The target was a peptidoglycan-binding protein from an unclassified Ruegeria, possibly a single domain of it: MTKRTAAEDKARNEEVGLQLDQPTRQRVEETLTRLGYDAGPSDGVFDDRTRTAIRGFQKEWHFVETGYLDEVTFVRLLAIGIY

The starting antibody Fv, with heavy and light chains each numbered sequentially: VH: QVQLQQSGPGLVKPSGTLSLTCAVSGASLSDWTILSWVRQSPGRGLEWIGGILHARFTVYSPSLKSRVTMSVDQPKNQFSLHLTSVTAADTAVYYCARRDRPDDYWGQGTLVTVSS VL: DIQLTQSPSSLSVSVGDRVTITCRASQAIKFLLAWYQQKPGKAPKLLLYAADKLQSGVPSRFSGSGSGTDFTLTISSLQPEDFATYYCQHGDESNFFGGGTKVEIK

Here is the predicted structure of the unmutated complex.
């Protein structure tokens, strides 16, 4: 297994700290899909496709590319998803 | 049915603090929402003051950021606005709002007059 | 910050007219634009979200288009109850309104 970077570890810990329930994870996946990313099924299960989609979003929106929902990534996706 | 009920004083002295509260009924303050405050000066357009996302994360309008705070009281199902150092330019109708797509809810509006 | 420029600022129209109101964003905002209607003494009412999606309960004579910097709200056949001020709004985590367009019935 490849070691995660310090930035990835921090973002993963922030994601855990959000305590997202399954419906909220579904909405994140739905929002990534609306933006044109392949997040896999919107079932509230974050798989490798979801992580790739989060990295793509982070790249396009000028965040650190970690594949995890740090606070700034989640807040931006929430704001977009409500639209 | 979700309703937003505003409360707070309608008259504030210059240099004082404007304080308003928005009570939400018919739903809890839920995770996938934006709670916001918007104002409208007499005869003018709508101005966004700030918002609370996910009942946790605050964002304020840059023009008001130094004077505004917002907070959530989850046990009371309420969120609040505080604007300090007010002047006559802060006289407006203040609205609270909640969006949790597809739904969009607004309070009744509160006229706050800043009178010297 | 994203700035929204609405035009025209006001217009006088007759019942049955096709009305088009424009909103220009200072930079590309994808579909992140909403339209609101406000009548005197009332809170704003959401008409359209995501640029072109009609809110529940809004008559089908209202429609929206655009996906970059230039957005329109169209009323296909104006009714007497449609006189109001219309606002565009852009949001990501910040929410900004356009200056408004007052639609007056001739």
């Amino acid at each position: 297994m490849t070691k995660r970077t310090a930035a990835e570890d921090k973002a993963r810990n922030e994601e855990v700290g959000l305590q997202l329930d399954q419906p909220t994870r579904q909405r994140v996946e739905e929002t990534l899909t609306r933006l044109g990313y392949d997040a896999g099924p919107s079932d509230g299960v974050f798989d490798d496709r979801t992580r790739t989609a989060i990295r793509g979003f982070q790249k396009e929106w000028h965040f650190v590319e970690t594949g995890y929902l740090d606070e700034v990534t989640f807040v931006r996706l929430l704001a977009i998803g409500i639209y | 049915q979700v309703q937003l009920q505003q409360s707070g004083p309608g008259l504030v002295k210059p240099s004082g603090t404007l304080s308003l509260t928005c009570a939400v009924s018919g739903a809890s303050l839920s995770d996938w929402t934006i709670l916001s405050w918007v104002r409208q000066s007499p005869g003018r357009g709508l101005e966004w003051i700030g918002g609370i996302l996910h009942a946790r994360f605050t964002v304020y309008s840059p023009s008001l950021k130094s004077r505004v705070t917002m907070s959530v009281d989850q046990p009371k199902n309420q969120f609040s606005l505080h604007l300090t150092s007010v002047t006559a330019a802060d006289t407006a109708v203040y609205y609270c709002a909640r969006r949790d797509r597809p739904d969009d809810y607004w309070g009744q509006g509160t006229l706050v007059t800043v009178s010297s | 910050d994203i700035q929204l420029t609405q035009s025209p600022s006001s217009l006088s129209v007759s019942v049955g007219d096709r009305v088009t109101i424009t909103c220009r964003a200072s930079q590309a905002i994808k579909f992140l634009l909403a339209w609101y209607q406000q009548k005197p003494g009332k809170a704003p009412k959401l008409l359209l979200y995501a640029a072109d999606k009609l809110q529940s309960g809004v008559p089908s004579r209202f429609s929206g288009s655009g996906s970059g910097t230039d957005f329109t709200l169209t009323i296909s056949s104006l009714q007497p109850e449609d006189f109001a001020t219309y606002y565009c709004q852009h949001g990501d985590e910040s929410n900004f309104f356009g200056g408004g367009t007052k639609v007056e019935i001739k």

Every structure here was computed, and every binding outcome was inferred from those models rather than measured.

The first design carried heavy p.Trp32Asp/p.Thr33Met. Heavy Trp32 had rested against target Thr24, Arg27, Val28, Phe74, Leu77, Leu78, Gly81 and Ile82, while heavy Thr33 only grazed Leu78 and Ile82. In our computational screen, the pair was predicted to weaken binding greatly. The aspartate kept only target Arg27, forming a salt bridge, and the methionine grazed Ile82. An ion pair was probably poor compensation for a broad, largely nonpolar contact. The starting design remained the current lead.

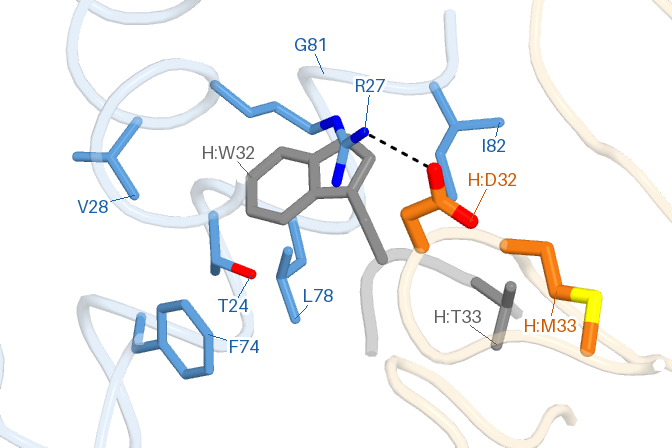
Heavy p.Trp32Asp/p.Thr33Met near target Arg27, Val28, Leu78 and Ile82, with old side chains gray, new ones orange and target residues blue. In every panel, a dashed line is a polar contact in that particular model; the discussion ignores those that don't recur across predictions.

Next came heavy p.Ile34Leu/light p.Asp92Thr. The isoleucine had touched target Ile82, and the aspartate had scarcely reached Arg76 and Ala79. Engineered into the current lead, these replacements tightened predicted binding. The leucine still met target Ile82, the threonine settled against Arg76, and heavy Phe57 gained contact with target Leu78. A closer local fit may explain the gain, though neither replacement was tested alone. This design became the current lead.

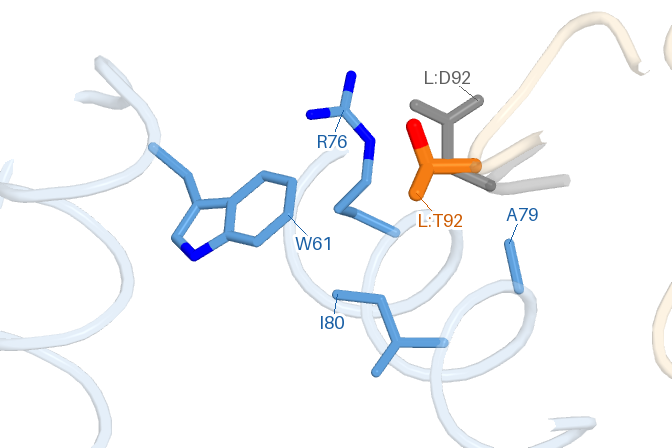
Light p.Asp92Thr beside target Trp61, Arg76, Ala79 and Ile80.

Heavy p.Leu34Ile/p.Phe57Leu restored the isoleucine beside target Ile82 and replaced a ring that lay against Glu71, Phe74, Val75 and Leu78. There was reason to expect weaker binding from this pair. The isoleucine retained target Ile82, but heavy Leu57 reached only Phe74. Lost aromatic packing was a plausible cause, although the reversion could also have contributed.

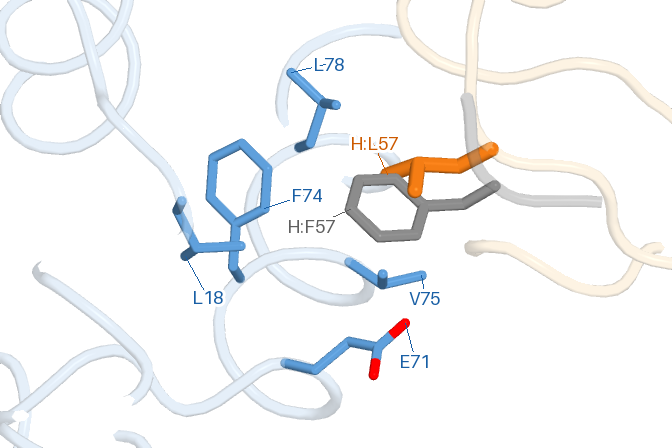
Heavy p.Phe57Leu beside target Glu71, Phe74, Val75 and Leu78.

In heavy p.Trp32Asp/light p.Gly91Val, the outgoing tryptophan had covered target Thr24, Arg27, Val28, Leu77, Leu78 and Gly81 and hydrogen-bonded to the Leu78 backbone. The glycine's backbone had bonded to target Tyr83. Put simply, this binder was predicted to stick far less tightly. The valine touched target Tyr83, while the aspartate again held only Arg27. Both designs containing this aspartate fared very poorly, suggesting that a short, charged side chain suited the patch badly.

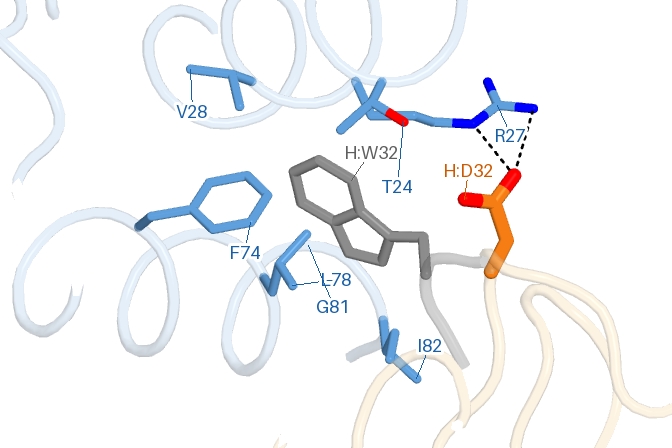
Heavy p.Trp32Asp among target Thr24, Arg27, Val28 and Leu78.

Light p.Thr92Val/p.Glu93Gln altered two neighbors of target Arg76: the threonine leaned on it, and the glutamate formed a salt bridge with it. The pair was worth a look because it hardly moved predicted binding. The valine met target Trp61 and made a backbone hydrogen bond to Arg76, which the glutamine only brushed. The salt bridge seemed dispensable, or was offset by new hydrogen bonds, including those to target Tyr83. Neither replacement was kept.

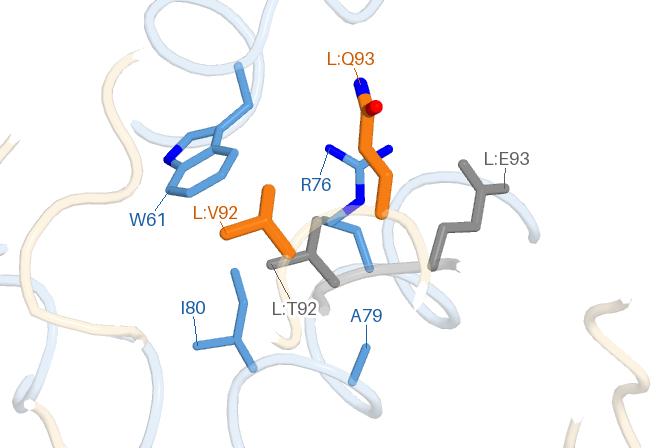
Light p.Thr92Val/p.Glu93Gln near target Trp61 and Arg76.

Heavy p.Phe57Thr, made alone, removed the ring lying across target Glu71, Phe74, Val75 and Leu78. It yielded a binder expected to grip less firmly than the current lead. The threonine touched only target Val75, and heavy Trp32 lost contact with target Gly81. A small polar side chain apparently could not cover this mostly hydrophobic helix surface.

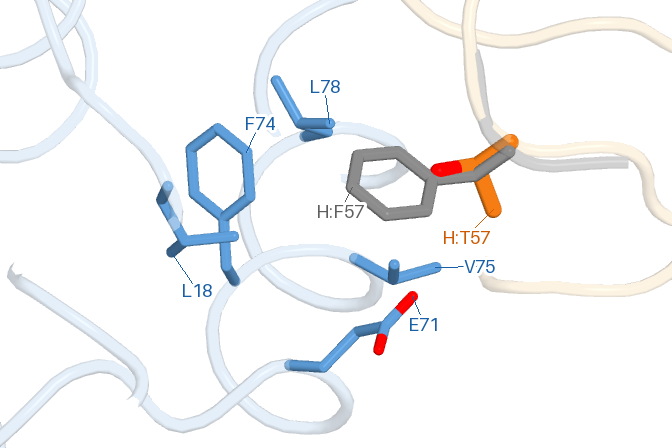
Heavy p.Phe57Thr beside target Glu71, Phe74, Val75 and Leu78.

Light p.Thr92Gln exchanged the threonine resting on target Arg76 for a longer amide. In our computational screen, it was predicted to leave binding essentially unchanged. The glutamine lay against target Trp61 instead, and heavy Arg99 gained a hydrogen bond to target Tyr83. The position seemed able to trade one contact for another, and the threonine stayed.

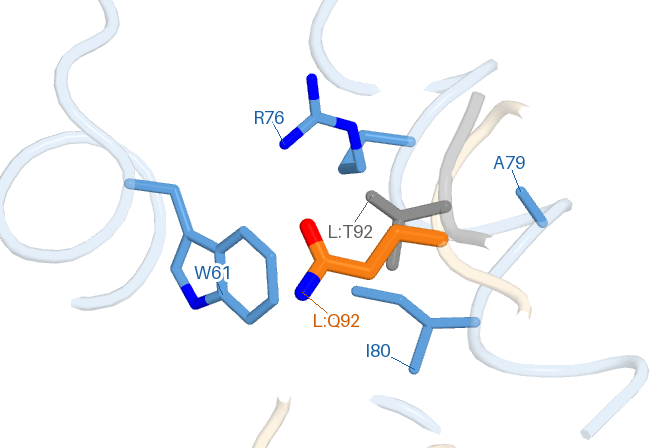
Light p.Thr92Gln near target Trp61 and Arg76.

Light p.Asn95Ser shortened a residue that had no consistent contact with the target. Built into the current lead, it preserved modelled binding. The serine found no lasting partner either, so there was probably little to gain or lose. The replacement was not carried forward.

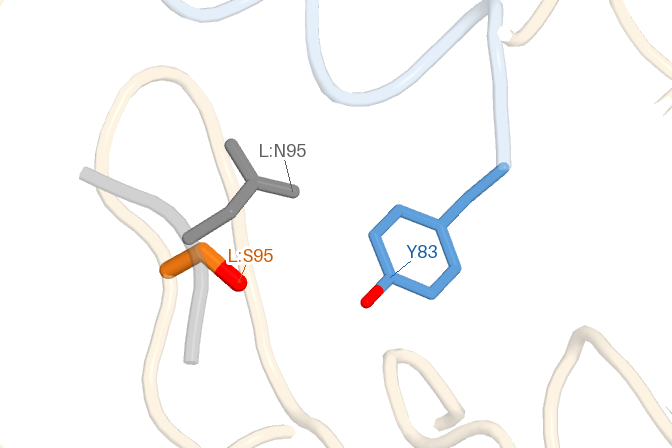
Light p.Asn95Ser with target Tyr83.

Heavy p.Trp32Pro replaced the tryptophan that spanned two target helices, touching Thr24, Arg27 and Val28 on one and Leu77, Leu78 and Gly81 on the other. The models gave reason to expect weaker binding. Proline only skimmed target Arg27 and Ile82, and contacts gained elsewhere did not make up the difference. This single replacement supported the value of the large indole ring, though proline may also have constrained the loop.

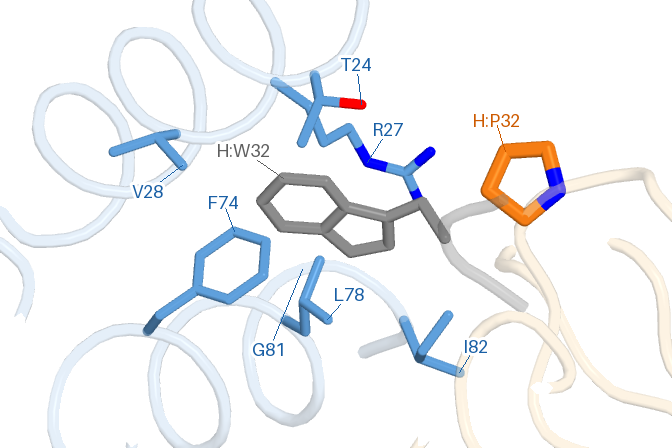
Heavy p.Trp32Pro among target Arg27, Val28, Leu78 and Ile82.

The next design was heavy p.Arg101Tyr/light p.Thr92Gln. The arginine had touched target Arg34, Ile82 and Tyr83 and paired with Glu30, but sat near the like charges of Arg27 and Arg34. The threonine had touched target Arg76. Put simply, the binder was predicted to stick about as before. Tyrosine retained the arginine's packing partners, and glutamine again met target Trp61. Relief from repulsion may have balanced the lost salt bridges, including one from heavy Asp100 to target Arg27. The current lead stood.

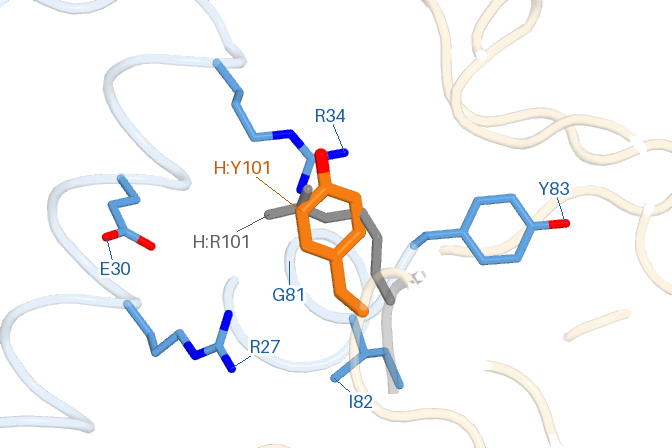
Heavy p.Arg101Tyr near target Glu30, Arg34, Ile82 and Tyr83.

Light p.Phe31Arg/p.Gly91Ser changed a ring resting on target Arg34 and Leu35, and a glycine whose backbone bonded to Tyr83. The design merited attention because computed binding barely shifted. The new arginine made no stable contact, whereas the serine touched target Tyr83 and hydrogen-bonded to the Ala79 backbone. Either a loss and a gain cancelled, or neither mattered much. Both were set aside.

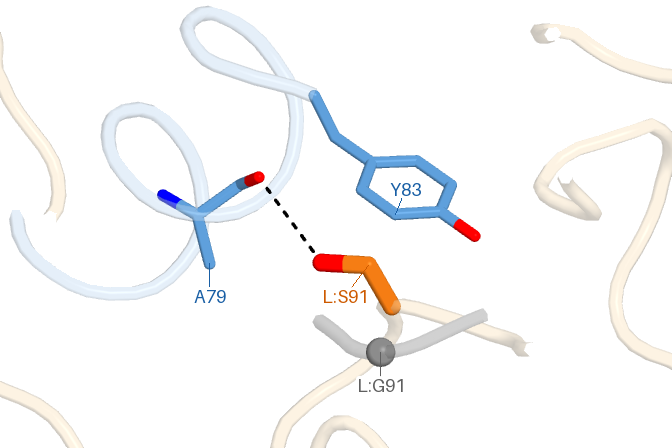
Light p.Gly91Ser beside target Ala79 and Tyr83.

Light p.Phe31Tyr added a hydroxyl to the same ring beside target Arg34 and Leu35. The resulting binder was expected to grip about as firmly as the current lead. Tyrosine kept both contacts, although heavy Asp100 lost its salt bridge to target Arg27. The hydroxyl appeared to add little, and phenylalanine was retained.

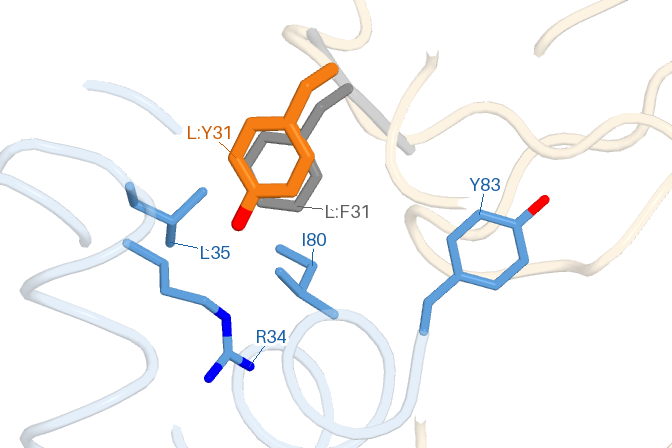
Light p.Phe31Tyr beside target Arg34 and Leu35.

Light p.Lys30Gln removed a lysine that formed a salt bridge with target Glu60 and leaned on Trp61. Our screen predicted roughly unchanged binding. Glutamine hydrogen-bonded to target Glu60, suggesting that a neutral polar partner could serve about as well as a charged one. The current lead kept its lysine.

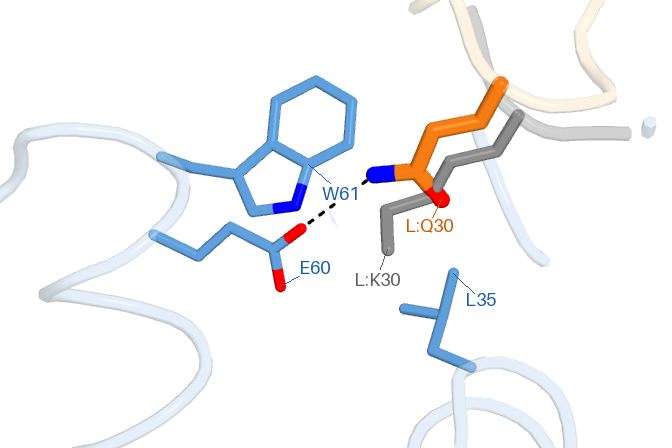
Light p.Lys30Gln near target Leu35, Glu60 and Trp61.

Heavy p.Leu34Val/light p.Leu32Phe changed two leucines, the heavy one touching target Ile82 and the light one touching Trp61, Ile80 and Tyr83. Engineered into the current lead, the pair preserved predicted binding. Valine met target Leu78 and Ile82, and phenylalanine met Leu35, Trp61 and Ile80, while heavy His54 and Phe57 lost target Leu78. The hydrophobic contacts seemed to be redistributed without net benefit, and neither replacement was adopted.

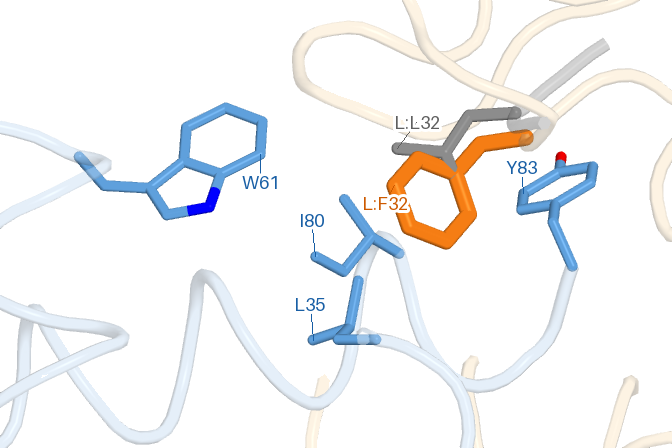
Light p.Leu32Phe among target Leu35, Trp61, Ile80 and Tyr83.

Light p.Ser94Tyr enlarged a residue with no persistent target contact. The calculations gave reason to expect stronger binding. The tyrosine also lacked a persistent partner on the target, so the contacts did not explain the result. An effect on the shape of its loop was possible but unproven. This design became the current lead.

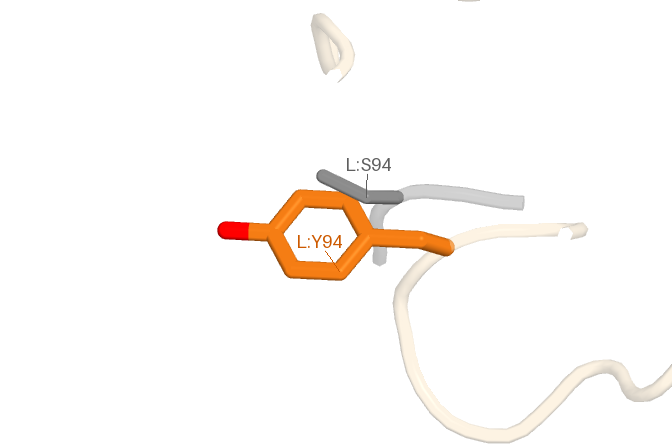
Light p.Ser94Tyr, with no target residue near enough to be drawn.

In heavy p.Thr33Met/light p.Leu33Phe, the old residues had only brushed target Ile82 and Tyr83, respectively. Put simply, the modelled binder stuck less tightly. The new side chains were just as marginal, but light Ala34 and Gln89 lost backbone hydrogen bonds to target Tyr83, and light Lys30 lost target Trp61. Extra bulk at either position may have disturbed its neighbors.

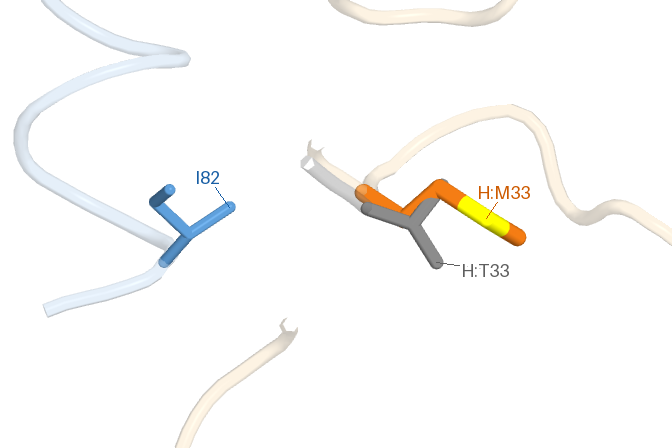
Heavy p.Thr33Met beside target Ile82.

Heavy p.Leu53Tyr/light p.Gly91Tyr replaced a leucine lying on target Leu78 and Ala79, and a glycine that scarcely reached Ala79, Ile80 and Tyr83. The pair was worth a look because it improved predicted binding. Heavy Tyr53 kept the leucine's partners and added target Ile82, while light Tyr91 pressed against target Ile80 and Tyr83. Heavy Leu34, heavy Arg99 and light Tyr49 also gained contacts with target Tyr83, although heavy Phe57 and Arg101 lost some packing. The rings probably filled space around the end of the target chain, but their contributions could not be separated. This design became the current lead.

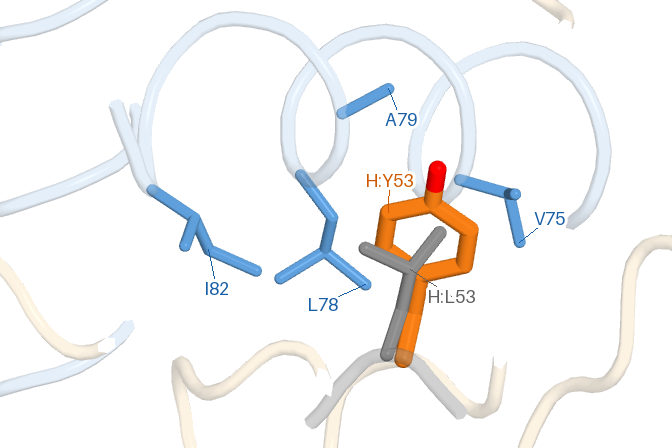
Heavy p.Leu53Tyr near target Val75, Leu78, Ala79 and Ile82.

Heavy p.Phe57Leu was then made alone, where the ring touched target Glu71, Phe74 and Val75. It yielded a binder predicted to grip less firmly than the current lead. Leucine reached the same residues, while heavy Leu34 lost target Tyr83 and heavy Tyr53 exchanged target Ile82 for Val75. The direct contacts did not explain the decline, but a flat ring may have fitted the surface or supported its neighbors better.

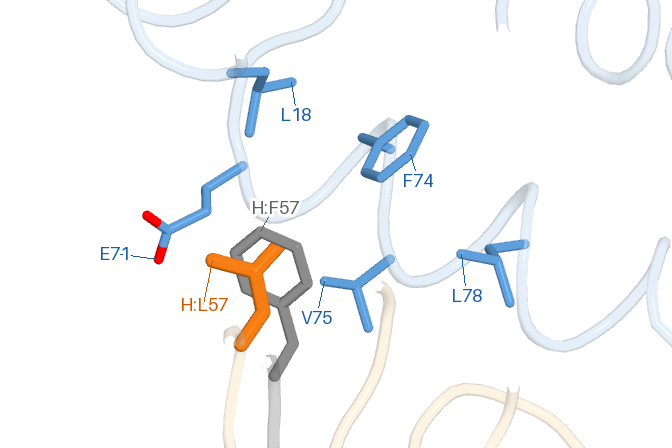
Heavy p.Phe57Leu beside target Glu71, Phe74 and Val75.

The best design overall carried heavy p.Ile34Leu/p.Leu53Tyr and light p.Gly91Tyr/p.Asp92Thr/p.Ser94Tyr. It was predicted to bind far better than the starting antibody, with a confidently modelled interface.

Its sequence was: VH: QVQLQQSGPGLVKPSGTLSLTCAVSGASLSDWTLLSWVRQSPGRGLEWIGGIYHARFTVYSPSLKSRVTMSVDQPKNQFSLHLTSVTAADTAVYYCARRDRPDDYWGQGTLVTVSS VL: DIQLTQSPSSLSVSVGDRVTITCRASQAIKFLLAWYQQKPGKAPKLLLYAADKLQSGVPSRFSGSGSGTDFTLTISSLQPEDFATYYCQHYTEYNFFGGGTKVEIK

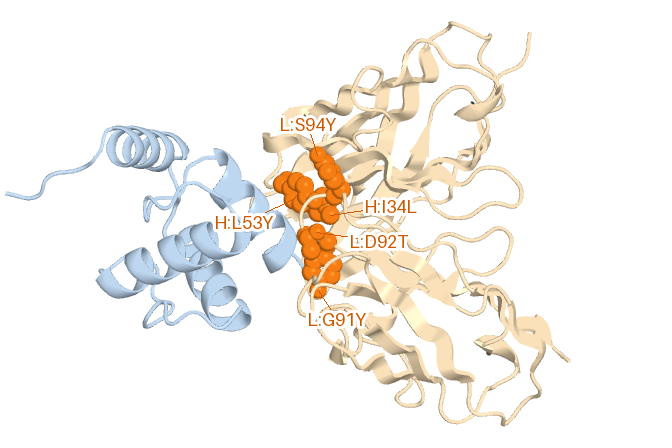
The whole final complex, with the target pale blue, the binder pale orange and side chains that differ from the start shown as orange spheres.

The predictions favored aromatic coverage of the target's largely hydrophobic stretch from Phe74 to Tyr83. The clearest anchors were heavy Trp32, bridging the target helices that bear Val28 and Leu78, and heavy Phe57, lying over target Phe74 and Val75. Every design that replaced either fared worse. The models also favored tyrosines at heavy 53 and light 91 together, around target Leu78 to Tyr83, and heavy Leu34 beside target Ile82 together with an uncharged residue at light 92. Light Tyr94 helped for reasons the contacts did not reveal.

The polar contacts were more forgiving: predicted binding held in designs that gave up the salt bridges of light Lys30, light Glu93 or heavy Arg101. The predictions argued against shrinking either aromatic anchor, against enlarging heavy 33 and light 33 together, and most strongly against designs that traded the broad packing of heavy Trp32 for an aspartate's single salt bridge.